The target was the UPF0235 protein ADN00_00080 from Chloroflexota: MKSNSPKFKDGKTGVALTVRVTPRSKKNEIVEILDDGTLKIRLTAPPLEGRANKVLIQFLAEVLSVSESRIDIVAGETGRNKLVTIEDMDAKDLQARISLALGVKKD

The starting binder was this nanobody, numbered sequentially along its chain: QVQLVESGGGLVQVGGSLRLSCVVSGSTGRMLLMGWYRQAPGKRREMVADIFGSGDIDYAGSVKGRFTISRDNAKKTSYLQMNNVKPEDTGVYYCRLVASGEYWGQGTQVTVSS

A model of the two together, with the target as the first chain:
């Protein structure tokens, strides 16, 4: 399928998703996907700090199989609700990678 | 083809109130985030308030308790209610939308006078 990828800050193409973070958890994991597409994620890092954002980027890179350099947090840097962008990815690819990550987890 | 149009800016006295509106037109897909940002002369644009598709809200510390953001998804509109305004609230207020892409309005001037 061919589509025009939307542009984000800095003019780069990619996809956005929302994440709701629960900090100070025992492990990093995707808990569920909300009806609006938001990922609920538990993180081991302390709440509302730069450490939580760094851990979130590392976790997303791992579970989505993309480099950390393609992932940015572009809103909610100090809150539990965050807007994340991923360079050079479209919505279909993102959904497939999320589904794969959850399928492996459920096995 | 996506447009964001801010309205409601203007002159307001210290301690007064003002309500800003941002209407989104065009095909956006799911609206993940609507926000209000501001820029004073000689300063960087800063976040004032963000409201997520879930309804969750973040405020800048300088406006907590004084400003309220809301959104009406049916009307594709966000609102910023500014109460008890201060001189440091003066600036150009921009609407932000993140959906299929990132979009900004042209801005509306808010000037707080004593």
């Amino acid at each position: 399928m061919k589509s025009n990828s939307p542009k984000f800050k800095d003019g780069k193409t990619g996809v956005a998703l929302t994440v709701r973070v629960t900090p100070r958890s025992k492990k990093n994991e995707i808990v569920e996907i909300l009806d609006d597409g938001t990922l609920k994620i538990r993180l081991t890092a302390p709440p509302l700090e730069g450490r939580a954002n760094k851990v979130l980027i590392q976790f997303l890179a791992e579970v989505l199989s993309v480099s950390e350099s393609r992932i940015d947090i572009v809103a909610g840097e100090t809150g539990r609700n965050k807007l994340v962008t991923i360079e050079d990815m479209d919505a279909k690819d993102l959904q497939a990678r999320i589904s794969l990550a959850l399928g492996v987890k459920k096995d | 083809q996506v447009q964001l149009v801010e309205s409601g800016g203007g002159l307001v006295q210290v301690g007064g109130s003002l309500r800003l509106s941002c209407v989104v037109s065009g095909s956006t897909g799911r609206m993940l985030l609507m926000g209000w940002y501001r820029q004073a002369p000689g300063k960087r644009r800063e976040m004032v308030a963000d409201i997520f598709g879930s309804g969750d809200i973040d405020y800048a510390g300088s406006v907590k308790g004084r400003f309220t953001i809301s959104r009406d998804n049916a009307k594709k509109t966000s609102y910023l209610q500014m109460n008890n305004v201060k001189p440091e609230d003066t600036g150009v207020y921009y609407c932000r939308l993140v959906a299929s892409g990132e979009y900004w309005g042209q801005g509306t001037q808010v000037t707080v006078s004593s």

All structures here were modelled, and all effects on binding were predicted from those models rather than measured.

The first trial made one substitution in the binder's CDR3, G101N, and the calculation strongly disfavored it. Glycine had only grazed target residues P6, K7 and F8, and with asparagine the binder could not be placed reliably. Perhaps the loop needed glycine's backbone freedom, or had no room for a side chain. The starting design was kept.

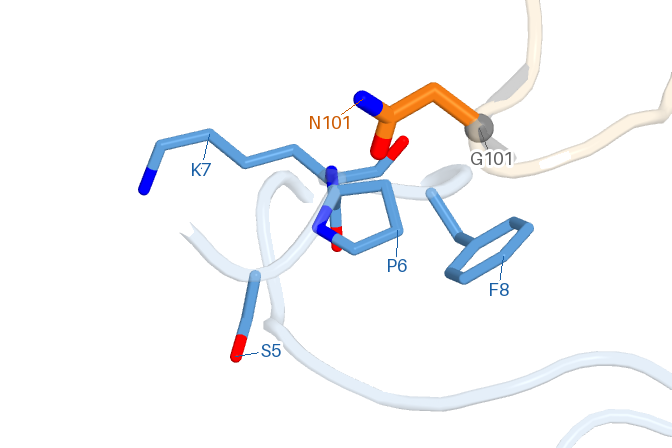
G101N laid onto the earlier pose, with the old residue gray, the new one orange, and target S5, P6, K7 and F8 blue. These views use one predicted model apiece and draw its polar contacts as dashes; the description keeps to bonds found in a majority of the models.

Next came R30Q/D56W/E102I, one substitution in each CDR, and predicted affinity was much lower. Binder R30 had hydrogen-bonded to the backbone of target D36, D56 had formed a salt bridge with target R20 and a hydrogen bond with N81, and E102 had bonded backbone to backbone with target K7. Three charged contact residues went at once, and without a dependable model none could be singled out.

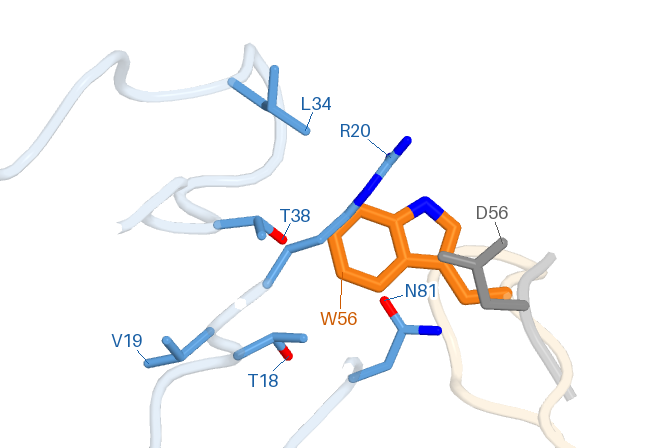
D56W beside target T18, R20, L34 and N81.

Trial 3, D58T/S100Y/G101M, gave a far poorer predicted binder. D58 in CDR2 had lightly touched target G76, G79 and N81, while the binder's S100 and G101 had brushed target P6 and F8. The variant's position was uncertain. Two bulky side chains may have crowded CDR3, although losing the glycine might have been enough.

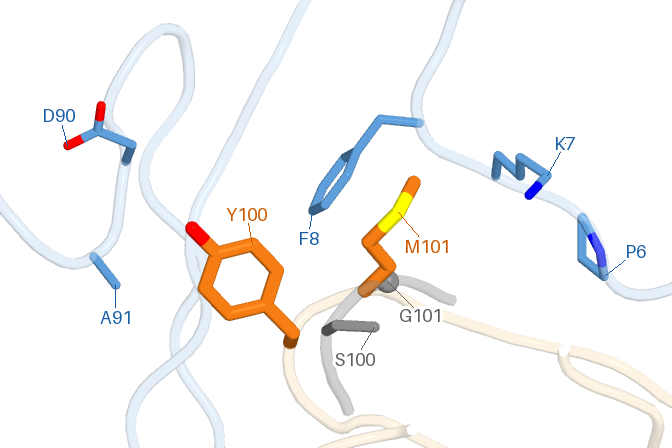
S100Y/G101M near target P6, K7 and F8.

With L32F/G101L, in trial 4, predicted affinity again fell steeply. L32 in CDR1 had rested against A16 and L83, a hydrophobic patch on the target's strands. No reliable complex emerged, and because G101 changed too, we could not tell whether that patch would accept an aromatic ring.

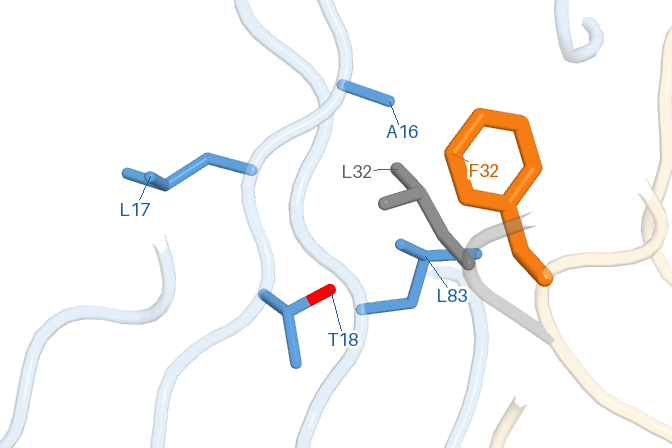
L32F with target A16, T18 and L83.

The fifth trial, L33E/G53D/V98S, was predicted to be very harmful. Binder L33 had lain against target A75 and L83, V98 had also met L83, and G53 had sat just within reach of target D36. The resulting arrangement was unresolved, but chemistry suggested two liabilities: polar groups facing a greasy surface, and a new carboxylate beside an acidic target residue.

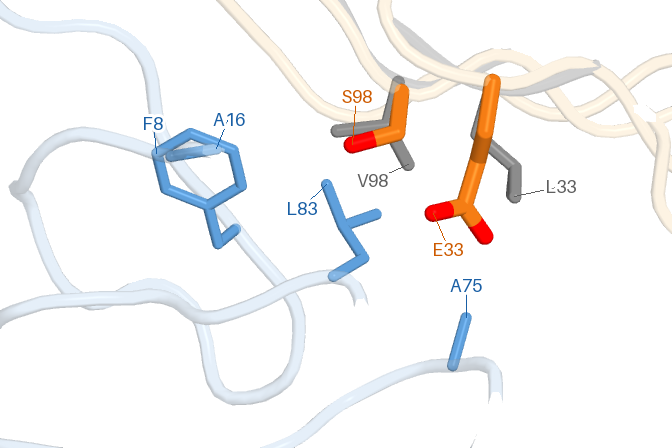
L33E/V98S laid onto the earlier pose, near target A75 and L83.

Trial 6 combined R30I/S54D/S100N and was heavily disfavored by the calculation. It replaced the arginine that bonded to target D36, put an acid in CDR2 close to that same aspartate, and altered a marginal CDR3 contact near target P6. Charge repulsion was plausible, though the model was too uncertain to show it.

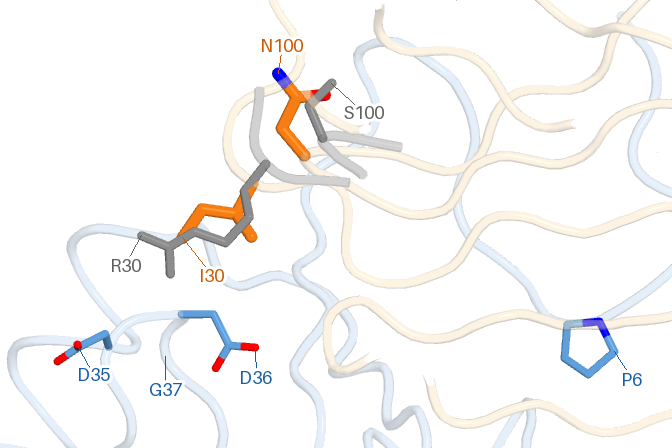
R30I/S100N with target P6, D35 and D36.

In trial 7, R30K/G53W/E102G made a much poorer predicted binder. Lysine preserved the charge at binder position 30, but tryptophan added considerable bulk near target D36, and glycine may have loosened the backbone that had paired with target K7. There was no trustworthy structure to distinguish these possibilities. The starting nanobody remained the best design so far.

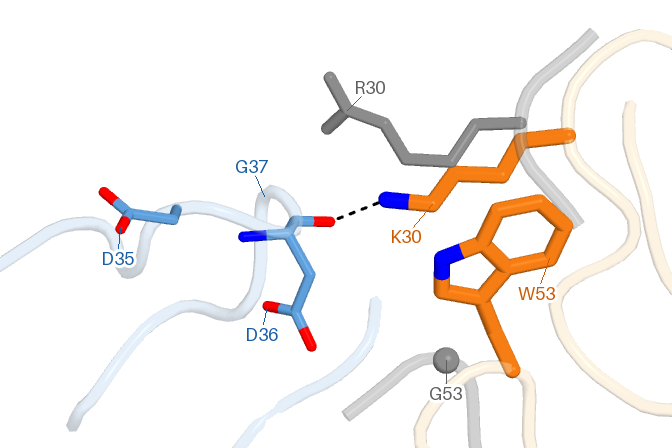
R30K/G53W beside target D35, D36 and G37.

Trial 8 brought R30K/V98W, and predicted affinity was higher. Binder K30 did what arginine had done, lying against target D36 and bonding to its backbone. In CDR3, valine had reached only target L83, whereas tryptophan spread across F8, A16, V74, L83 and T85. Binder Y103 also picked up target P6. Covering that largely hydrophobic surface with a broad ring was the likeliest explanation, although neither substitution was tried alone. Both were carried forward.

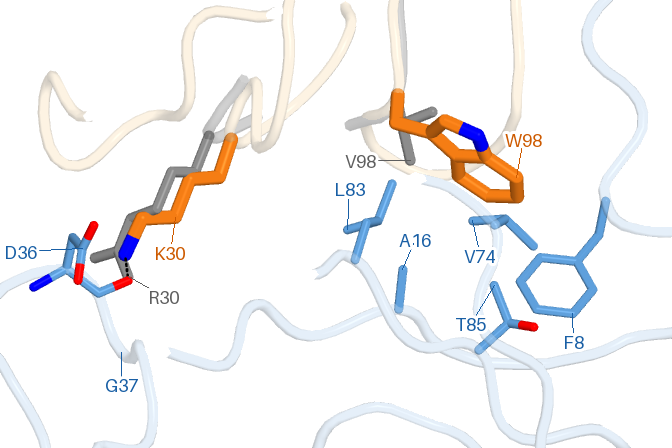
R30K/V98W with target F8, A16, D36, V74, L83 and T85.

On that background, trial 9 added S54R/R96Y, which the calculation strongly disfavored. Binder S54 had been bonding to target D36 through its backbone, and R96 in CDR3 had donated a hydrogen bond to the backbone of target V74. The variant found no convincing placement. Tyrosine may have failed to reproduce arginine's bond, and offering a positive charge near target D36 did not rescue the pair.

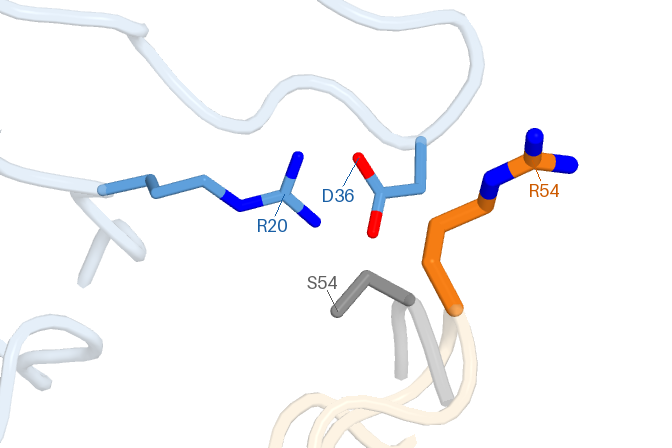
S54R laid onto the earlier pose, with target R20 and D36.

Trial 10, K30N/D56L/I57R, lowered predicted affinity sharply. Binder N30 let go of target D36, and the bond from binder S54 to that aspartate disappeared too. L56 still leaned on target N81 but could not make the salt bridge to R20, while R57, like the isoleucine before it, found no consistent partner. Polar contacts had apparently been given up for nothing in return.

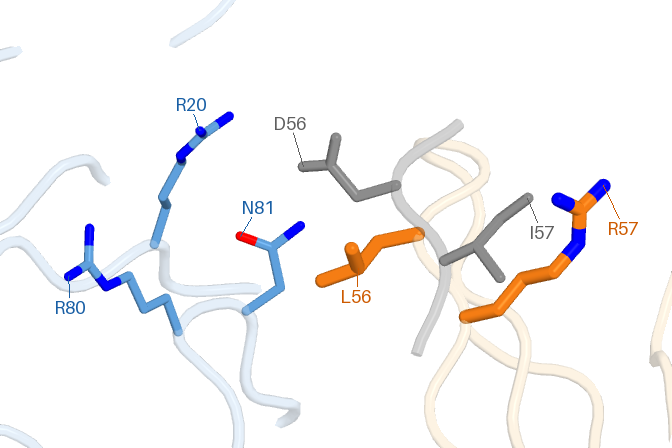
D56L/I57R near target R20, R80 and N81.

Trial 11 went back to the R30K/V98W design and made K30N/F52L/D56L, producing a better predicted binder. Position 30 again lost its contact, and the salt bridge again vanished, but this time the binder shifted on the target. L52 kept phenylalanine's contacts with target T18 and N81 while releasing K82. L56 lay against target R20 and L34 and bonded through its backbone to N81. Elsewhere in CDR2, D50 gained a hydrogen bond to target N81, G53 a backbone bond to target D36, and S54 a contact with target L34, although in CDR3 Y103 left target P6.

The comparison with trial 10 was instructive, since the two differed only at binder positions 52 and 57. The smaller residue at 52 may have let CDR2 settle where L56 could use the nonpolar stem of the target's arginine. This became the best design so far.

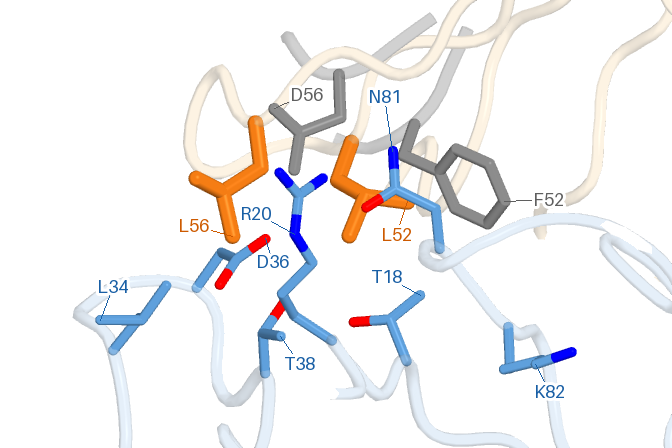
F52L/D56L among target T18, R20, L34, N81 and K82.

S54N/W98F, in trial 12, was predicted to be very harmful. Binder S54 had nestled against target L34 and D36, and W98 had covered target V74, L83 and T85. Phenylalanine may have been too small for that patch, or asparagine awkward in the CDR2 turn; the modelled complex was too doubtful to decide.

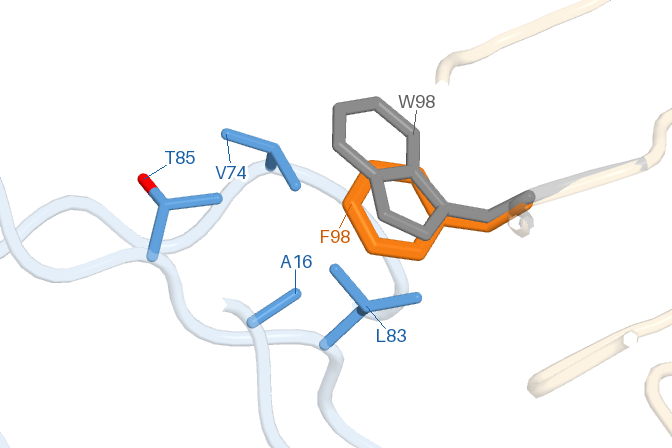
W98F laid onto the earlier pose, facing target A16, V74, L83 and T85.

Trial 13 reversed two charges with D58K/E102K, and predicted affinity was far lower. By then binder D58 had a salt bridge with target R80, a hydrogen bond to its backbone and a contact with N81, whereas E102 only skimmed the target. Although the variant could not be positioned with confidence, a lysine facing that arginine was the natural suspect.

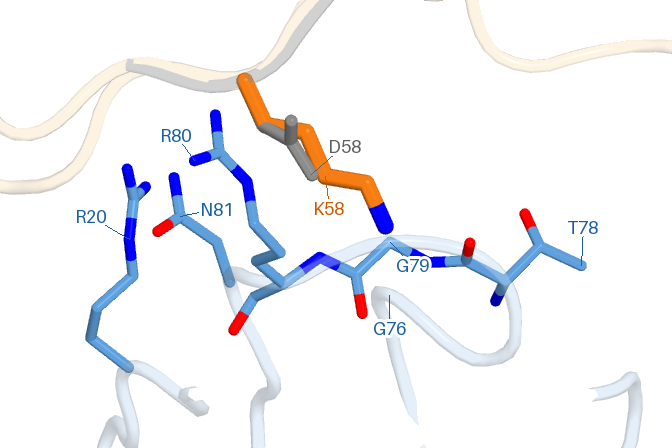
D58K laid onto the earlier pose, near target G79, R80 and N81.

Trial 14 was the single substitution E102D, and the calculation favored it. Glutamate had made glancing contact with target N4, P6 and V74; the shorter aspartate kept the charge and had no lasting contact at all. Meanwhile binder W98 gained target P6. The benefit may therefore have come indirectly, through an adjustment of CDR3, since the residue's own contacts did not explain it. D102 was retained.

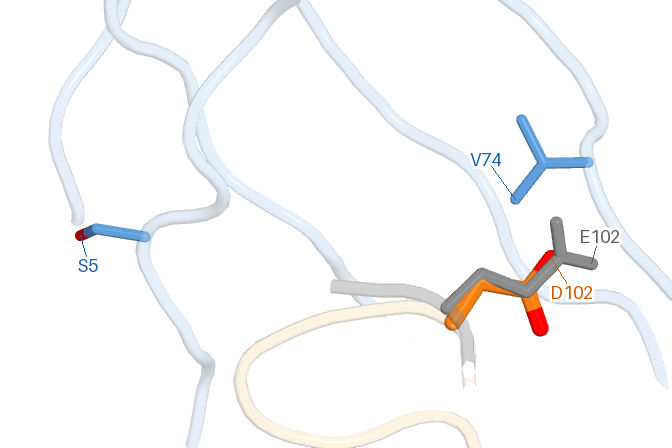
E102D with target S5 and V74.

In trial 15, S54G/I57R/S100N raised predicted affinity. Binder G54 gave up serine's packing but kept the backbone bond to target D36, and R57 kept the backbone bond that isoleucine had by then formed with target R20. N100 stayed at the fringe near target P6, and binder D58 stopped packing against target N81. These contacts offered no clear reason for the gain. Both I57R and S100N had appeared in disfavored combinations, a reminder that a group's result need not apply to each member. All three substitutions joined the best design so far.

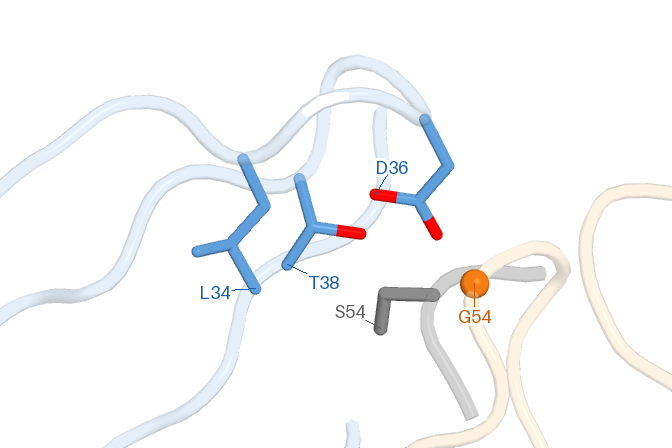
S54G beside target L34, D36 and T38.

Trial 16 introduced G54Y/R96W/W98Y and yielded a much poorer predicted binder. Binder Y54 touched and hydrogen-bonded to target D35, but the backbone bonds from positions 53 and 54 to target D36 were gone. W96 still met target A75 but lost arginine's bond to V74. Y98 held only target A16 and L83, giving up P6, V74 and T85, and binder L32 slipped off A16. The new contact seemingly could not repay losses across all three loops, and these substitutions were dropped.

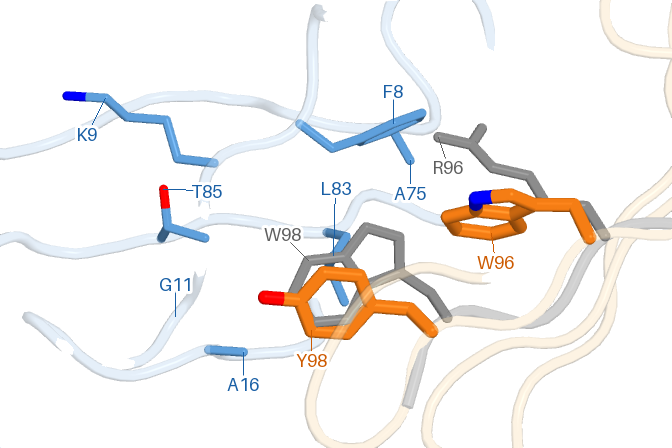
R96W/W98Y with target F8, A16, A75, L83 and T85.

So the overall best was the design from trial 15, a far better predicted binder than the start, with a confidently modelled interface. It carried R30N/F52L/S54G/D56L/I57R/V98W/S100N/E102D, in this sequence: QVQLVESGGGLVQVGGSLRLSCVVSGSTGNMLLMGWYRQAPGKRREMVADILGGGLRDYAGSVKGRFTISRDNAKKTSYLQMNNVKPEDTGVYYCRLWANGDYWGQGTQVTVSS

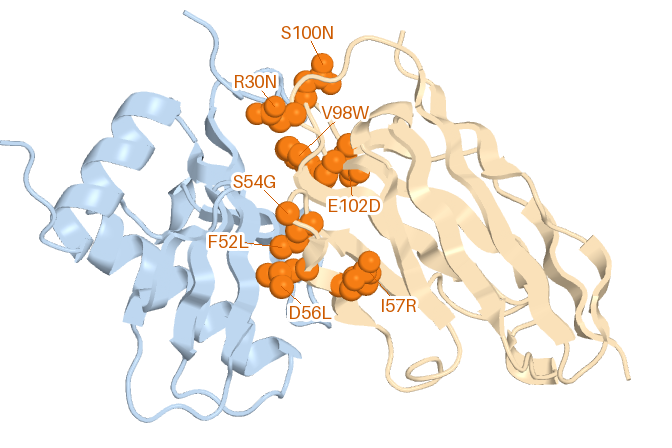
The whole final complex, with the target pale blue, the binder pale orange and the side chains that differ from the start as orange spheres.

What, then, did the predictions favor against this target? First, they favored hydrophobic cover for the strands around target A16, V74, L83 and T85, supplied by binder L32, L33 and a large tryptophan at 98. Beside these, binder R96 provided a hydrogen bond to the backbone of target V74.

Second, they favored a closely seated CDR2. Leucines at 52 and 56 lay against target T18, R20, L34 and N81, while glycines at 53 and 54 presented their backbones to target D36. Position 57 also worked through its backbone, at target R20. Aspartates at 50 and 58 engaged target N81 and R80, respectively, although framework K64 left a like charge near that arginine. Once CDR2 sat this way, a contact from binder position 30 was dispensable, and at the edge of CDR3, aspartate was preferred to glutamate at 102.

The clearest thing to avoid was replacing binder G101, which was disfavored every time, including on its own. The other warnings came only from combinations: smaller aromatics at 98, aromatics at 96, polar residues on the hydrophobic patch, bulky or acidic side chains at 53 and 54, and a positive charge at 58, facing target R80.